Substitutions in a nanobody against Chromatiaceae topoisomerase II

The starting design is a nanobody (VHH) modelled with its CDR3 loop lying along a strand of topoisomerase II from Chromatiaceae. The target sequence may represent one domain of that protein.

Target: MQRYYFTLDIPASEYLRYYSGAAARALVKTHDGRTLSLPAVNLRRFVTNAGIRGTFCLTVDDDQRFVSLERQDHATPGVRA

Starting design: QVQLVEYGGGSVQAGGYLRLSCVASGSVFKINEMGWYRQAPGKERELVASITRGGSTNYADSVKGRFTISRDNAKNTVYLQMNSLKPEDTAVYYCAAIIRGEVPTYYWGQGTQVTVSS

Predicted structure:
Amino acid sequence: MQRYYFTLDIPASEYLRYYSGAAARALVKTHDGRTLSLPAVNLRRFVTNAGIRGTFCLTVDDDQRFVSLERQDHATPGVRA
Amino acid sequence: QVQLVEYGGGSVQAGGYLRLSCVASGSVFKINEMGWYRQAPGKERELVASITRGGSTNYADSVKGRFTISRDNAKNTVYLQMNSLKPEDTAVYYCAAIIRGEVPTYYWGQGTQVTVSS
Repeated sequence: MQRYYFTLDIPASEYLRYYSGAAARALVKTHDGRTLSLPAVNLRRFVTNAGIRGTFCLTVDDDQRFVSLERQDHATPGVRA
Repeated sequence: QVQLVEYGGGSVQAGGYLRLSCVASGSVFKINEMGWYRQAPGKERELVASITRGGSTNYADSVKGRFTISRDNAKNTVYLQMNSLKPEDTAVYYCAAIIRGEVPTYYWGQGTQVTVSS
């Protein structure tokens, strides 16, 4: 299992234009400097009227298969509220 | 974890040549593709050349016939031979390694400067 942390701030209009399609992918930059190509369907449950905002933890298995994506409620490693 | 280190950047005059190398270390058995990207000031990072584990290559149109990517699997190293260099090739060159899957992951080197003078 590998975990990746990244922050998104995608306005709702940008989400609808680029990320709402069934085959859409999001290129996300992780906090440690890597780039991931995430199937955008995994972001859909986090969409609000403000778009997608927050810090996320992505878990993938050793075969680079999606396991989970969770919003971090102000609990990013190394960050204190 | 994959780490990438670039070598071979520098300054040359137009029409010259340089050879870049990139050494991968760490979990290298997972890497499916390696390549070179470049970024000039004020521009977006663009693909220059890539090579798959099986040896298939892809080149940007702007470098076809001038640049050659190759790999040495025993050393986990890829090379970029850059011939007939032009001032528009001036950029920071980044090595990239790609681990493919449902969620592809891209690893980047720190970059090496290439400067081509008129």

Every structure and every effect on binding described here comes from computation, not from experiment. Residues are numbered sequentially along each chain, not by an antibody scheme.

Binder P104 and Y106 pair backbone to backbone with target S37 and T35, while binder E102 and V103 do the same with Q64 in a target loop. Binder V103 rests against target V60 and F66, binder T105 against target Y4 and L36, and binder I99 against target Q64. Further along, binder Y107 and the framework residue W108 hydrogen bond to target R34 and T35, respectively. Each trial makes one substitution in the binder and is compared with the parent, the best design so far.

1. Y106->M replaces a CDR3 tyrosine that lies against target T35 and pairs with its backbone. The result is a large predicted loss. The binder can no longer be placed with confidence, so it is only an inference that a flexible chain stands in poorly for the ring.

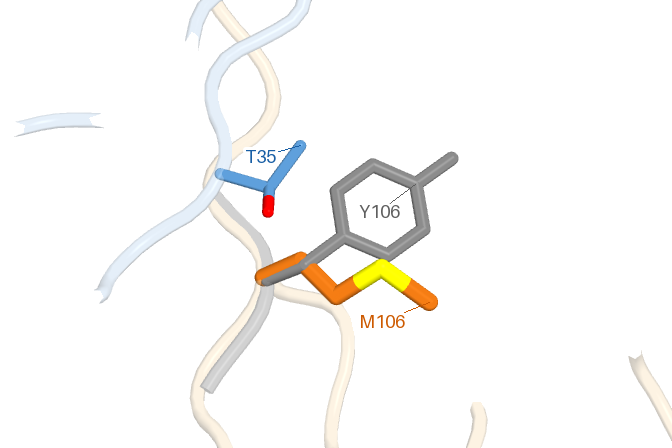
Y106->M beside target T35, with the old side chain in gray, the new one in orange and the target in blue. The close-ups each come from a single predicted structure, whose polar contacts are dashed; the text goes by what most predictions agree on, which may be fewer bonds.

2. I99->W puts a bulky indole where the CDR3 isoleucine touches target Q64. Predicted binding is weaker. No reliable pose emerges, which leaves crowding as a possible but unconfirmed cause.

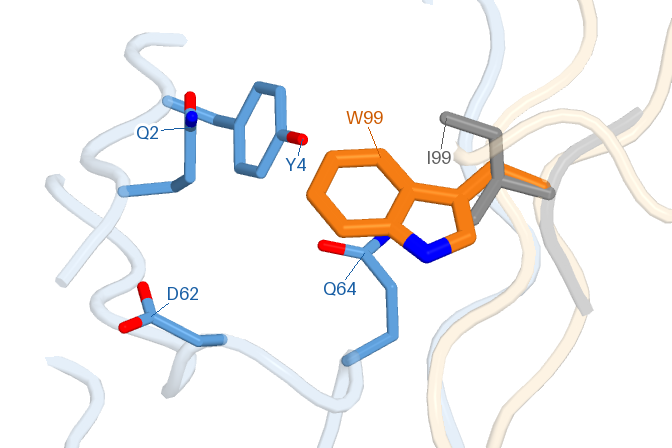
I99->W with target Q2, Y4, D62 and Q64.

3. V103->N swaps an amide for the valine that sits on target V60 and F66 and bonds through its backbone to Q64. This is predicted to be very damaging. The modelled placement is uncertain, but a polar group probably pays to shed its water in such a hydrophobic site.

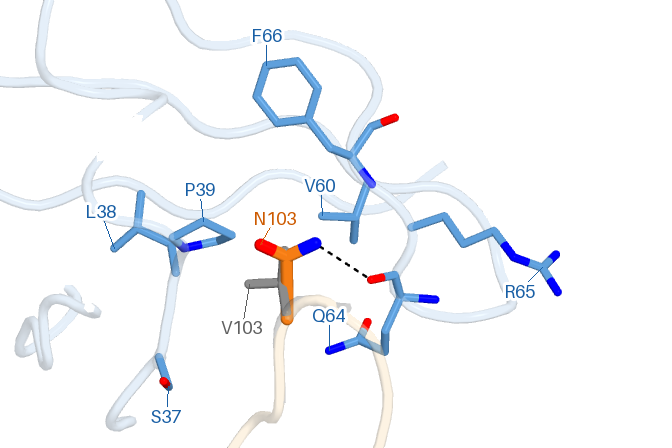
V103->N among target residues including V60, Q64 and F66.

4. Y106->R brings a long, positively charged side chain to the tyrosine's place against target T35. It is predicted to impair binding. Without a trustworthy pose, the effect of the charge cannot be separated from removal of the ring.

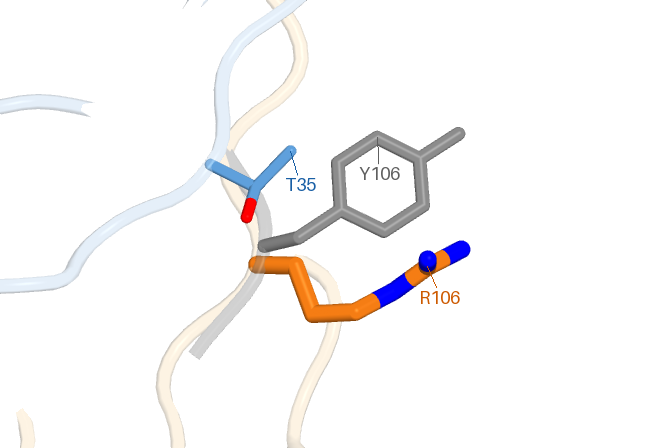
Y106->R next to target T35.

5. P104->A removes the proline ring that touches target S37, at a position also paired with the S37 backbone. The predicted gain is large, and this design becomes the parent. Alanine keeps the backbone bond without the packing, and binder E102 gains contact with target P39. Proline restricts the backbone and lacks an amide hydrogen, so alanine probably suits strand pairing better.

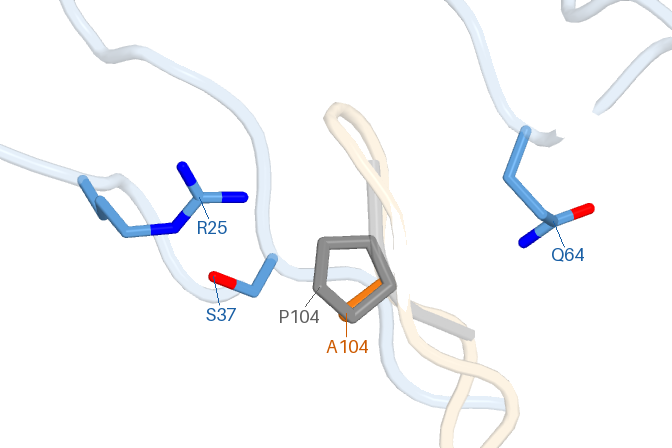
P104->A with target R25, S37 and Q64.

6. E102->V replaces a glutamate that touches target P39, hydrogen bonds to the backbone of F66, and uses its own backbone to bond to R25 and Q64. Predicted binding is much weaker. Valine retains all of these except the F66 bond, and binder V103 adds contact with target L58. The missing polar link is the likely cost.

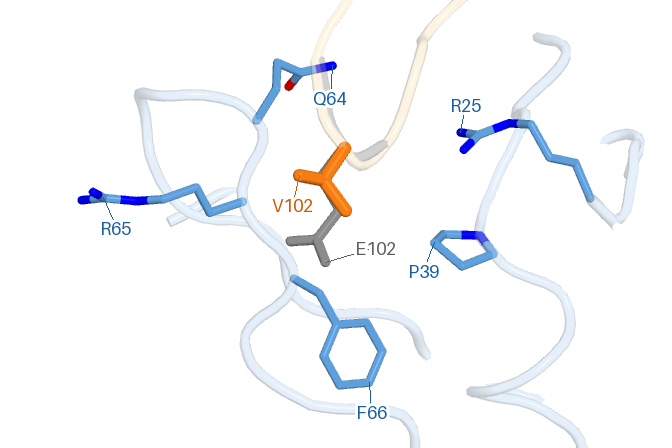
E102->V with target R25, P39, Q64, R65 and F66.

7. T105->V exchanges a hydroxyl for a methyl in a residue that, in the parent, touches target L36 and hydrogen bonds to Q64. The substitution is predicted to improve binding and is carried forward. Valine gives up the hydrogen bond and lies against both Y4 and L36 of the target. This patch appears to prefer a nonpolar group of about threonine's size.

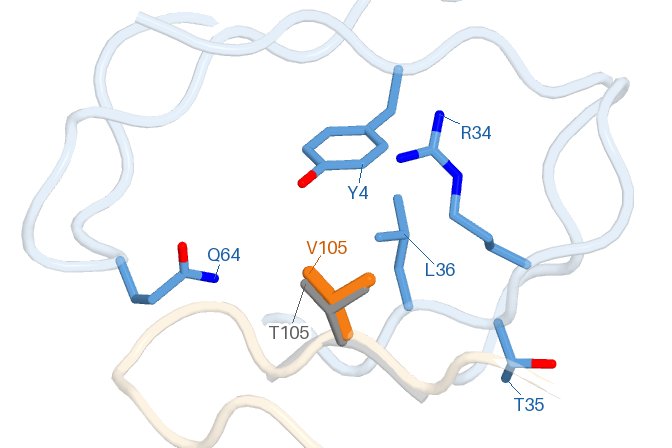
T105->V with target Y4, R34, T35, L36 and Q64.

8. Y106->D puts a short acid in place of the ring resting on target T35. A large predicted loss follows. Aspartate still touches and pairs with T35, and neighboring residues add packing on target F66, L36 and R34. However, binder Y107 and W108 lose their hydrogen bonds to target R34 and T35, suggesting that the substitution unsettles this end of the interface.

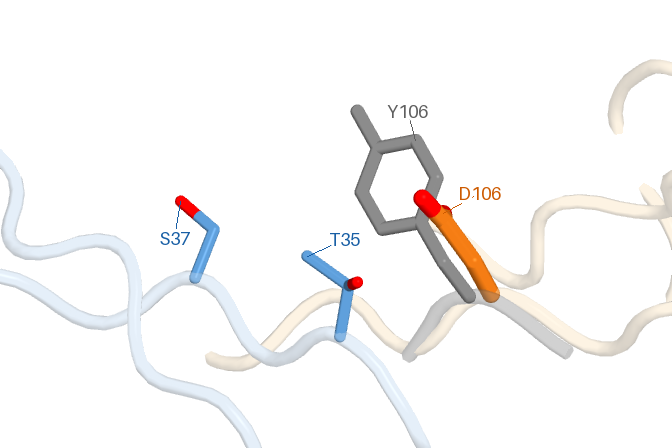
Y106->D beside target T35 and S37.

9. R100->Y replaces a CDR3 arginine that only grazes target Q64. It is predicted to be advantageous, giving a new parent. Tyrosine makes equally little contact, and binder K30 loses a hydrogen bond to the backbone of target D62. The contacts do not explain the gain, though an effect on the loop's shape is possible.

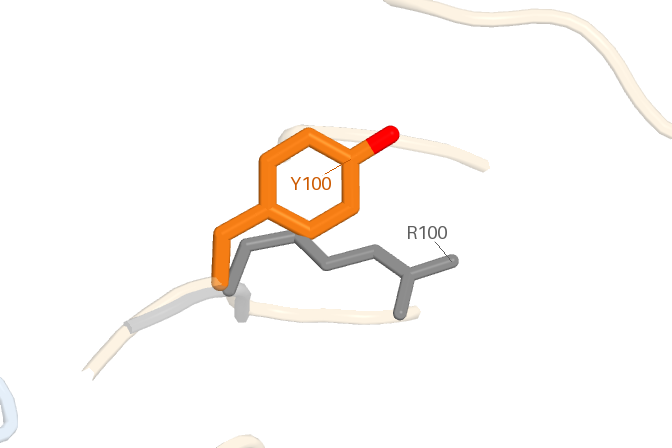
R100->Y, with no target residue close enough to be drawn.

10. V105->F enlarges the side chain nestled against target Y4 and L36. Predicted binding is far weaker. Phenylalanine keeps both contacts and reaches Q64, while binder V103 and Y106 pick up target L36 and L27. Yet binder I99 and Y107 no longer rest on target Q64 and R34, so the ring probably makes room for itself at its neighbors' expense.

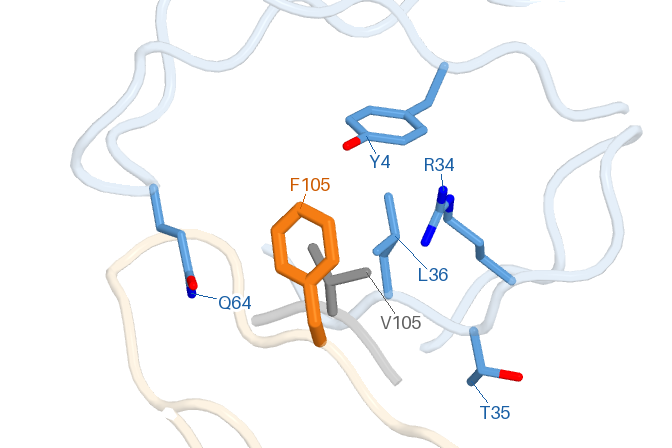
V105->F with target Y4, R34, T35, L36 and Q64.

11. Y106->N introduces a small, neutral amide where tyrosine lies over target T35. This is predicted to impair binding severely. The backbone bond survives but the packing on T35 does not, which suggests that strand pairing is only part of what this position supplies.

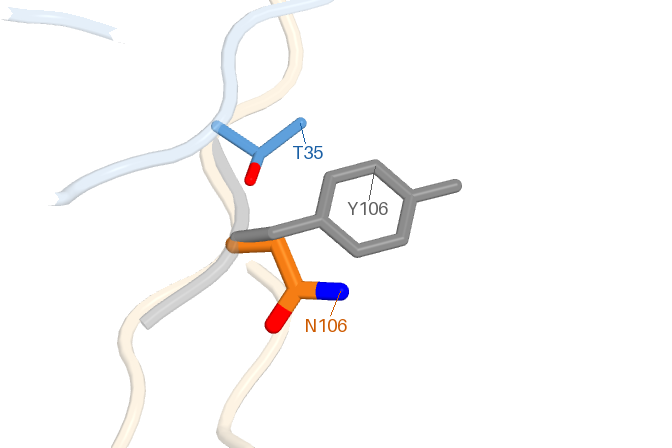
Y106->N alongside target T35.

12. Y106->A trims the same tyrosine on target T35 to a methyl group. The outcome is a predicted loss. Alanine holds only the backbone bond, while binder V105 gains contact with target R34. That addition apparently does not make up for the absent ring.

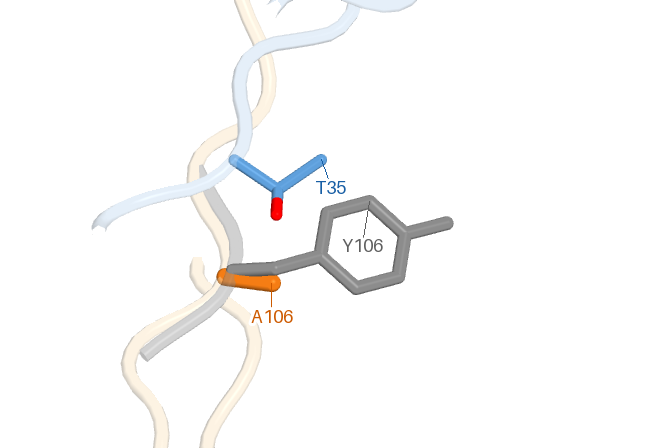
Y106->A and target T35.

13. Y106->L offers target T35 a branched aliphatic side chain in place of the aromatic one. It is predicted to be highly damaging. Leucine preserves the backbone pairing but fails to pack against T35, so hydrophobicity alone seems insufficient here.

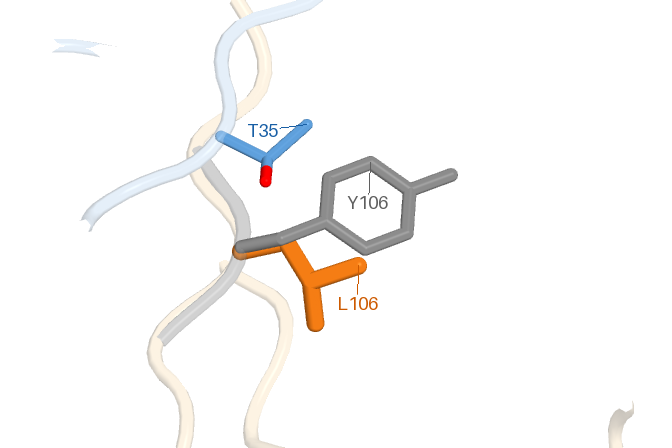
Y106->L near target T35.

14. E102->D shortens by one methylene the acid that touches target P39 and bonds to R25, Q64 and F66. Predicted binding is weaker. Aspartate keeps the hydrogen bonds but leans on target R65 instead of P39, and binder V103 adds contact with target L36. With the charge unchanged, glutamate's longer reach is its likely advantage.

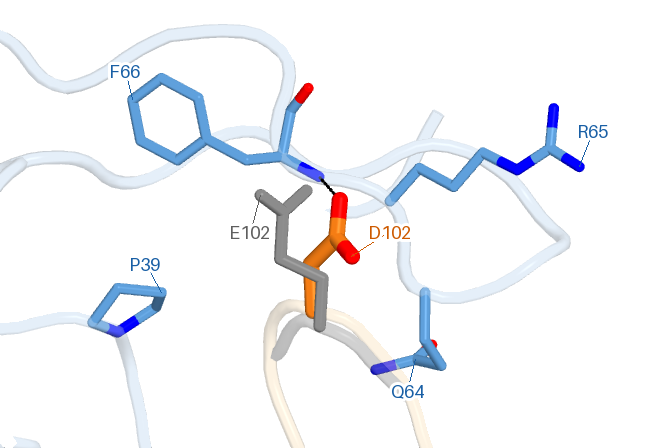
E102->D with target P39, Q64, R65 and F66.

15. G101->L adds a side chain to a CDR3 glycine that has only glancing contact with target R25 and Q64. The predicted loss is large, and no dependable pose is found. Glycine may allow a backbone turn that leucine resists, or there may be no room for the extra bulk.

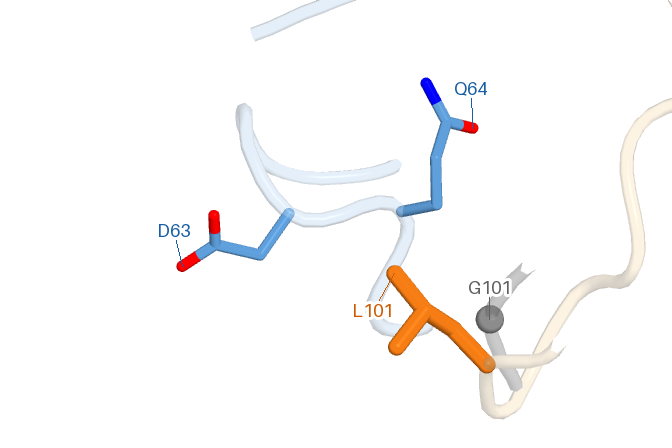
G101->L beside target D63 and Q64.

16. E102->F substitutes an aromatic ring for the glutamate that meets target P39 and bonds to R25, Q64 and F66. Binding is predicted to be much weaker. The ring touches target P39, N42, L58, R65 and F66, and the Q64 backbone bond remains, but the bonds to R25 and F66 disappear. Binder V103 also gains target S37 while losing V60 and its bonds to Q64. The new packing seems to pull the loop out of position.

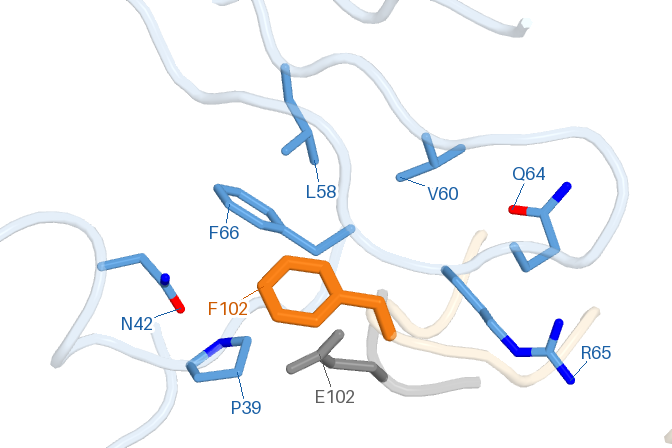
E102->F among target residues including P39, N42, L58, R65 and F66.

17. I99->K places a flexible, charged chain where isoleucine meets target Q64. This is predicted to be damaging. Lysine still touches Q64, and binder K30 gains a hydrogen bond to the backbone of target D62 and a salt bridge with D63. These contacts do not account for the loss.

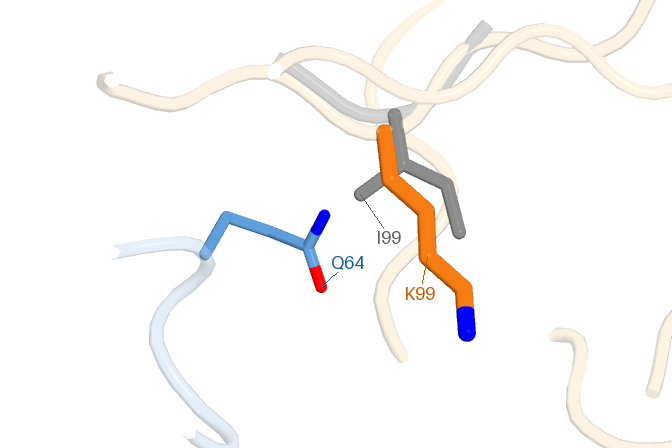
I99->K next to target Q64.

18. I99->M replaces the isoleucine against target Q64 with an unbranched, nonpolar chain. It gives a predicted loss. The Q64 contact persists, and binder K30 bonds to the backbone of target D62, so again the contacts offer no explanation. Isoleucine's branching near the backbone may help steady the loop.

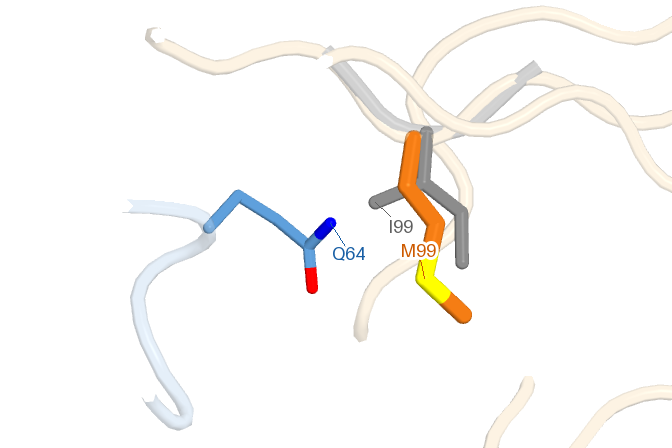
I99->M beside target Q64.

19. Y106->Q sets a long, neutral amide in place of the tyrosine on target T35. The substitution is predicted to impair binding. As with alanine, the backbone bond stays, the T35 packing goes, and binder V105 gains target R34. A flexible polar chain probably cannot reproduce the ring's flat surface.

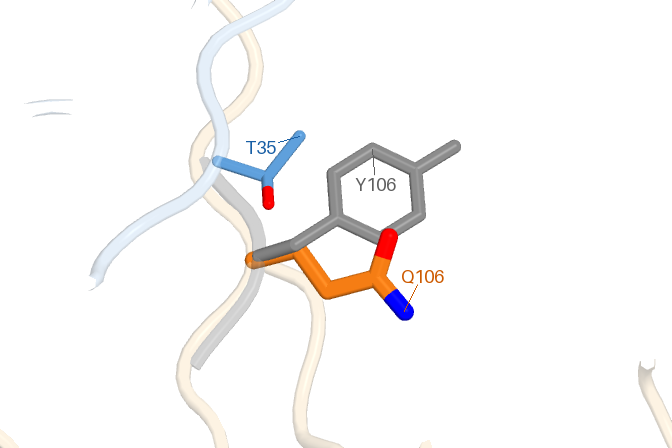
Y106->Q with target T35.

The best design is the one from trial 9, which carries P104->A, T105->V and R100->Y. Its predicted binding is much stronger than that of the starting design, and its interface is modelled with confidence.

Final design: QVQLVEYGGGSVQAGGYLRLSCVASGSVFKINEMGWYRQAPGKERELVASITRGGSTNYADSVKGRFTISRDNAKNTVYLQMNSLKPEDTAVYYCAAIIYGEVAVYYWGQGTQVTVSS

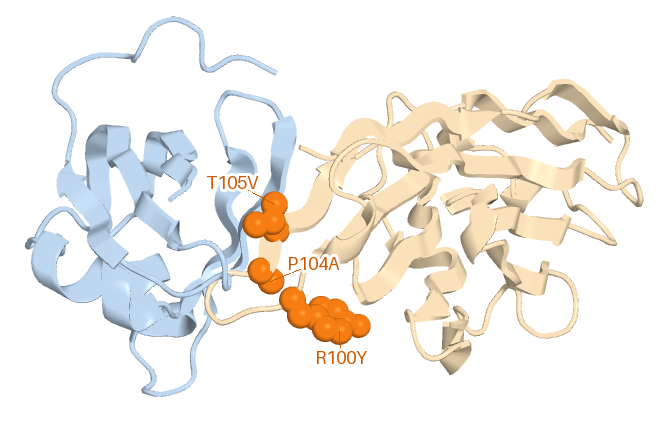
The final complex, with the target in pale blue, the binder in pale orange and the side chains that differ from the start as orange spheres.

The predictions favor a CDR3 that pairs its backbone with target S37 and T35 through binder positions 104 and 106, and with target Q64 through 102 and 103. Alanine suits 104 much better than proline. Compact hydrophobic side chains are favored on either side of it, with binder V103 on target L58, V60 and F66, and binder V105 on target Y4 and L36. Position 102 does best with glutamate, which reaches both target P39 and the F66 backbone.

Tyrosine at binder 106 outperforms every replacement tried, although no other aromatic was tested and the contacts do not explain why some replacements cost more than others. Binder Y107 and W108, never varied, complete the interface at target R34 and T35. At the loop's other end, the predictions favor binder I99, Y100 and G101, possibly for their effect on its shape. They argue against large rings at 99, 102 and 105, a polar amide at 103, bulk at 101, and added contacts that come at the cost of the existing hydrogen bonds around 102, 103, 107 and 108.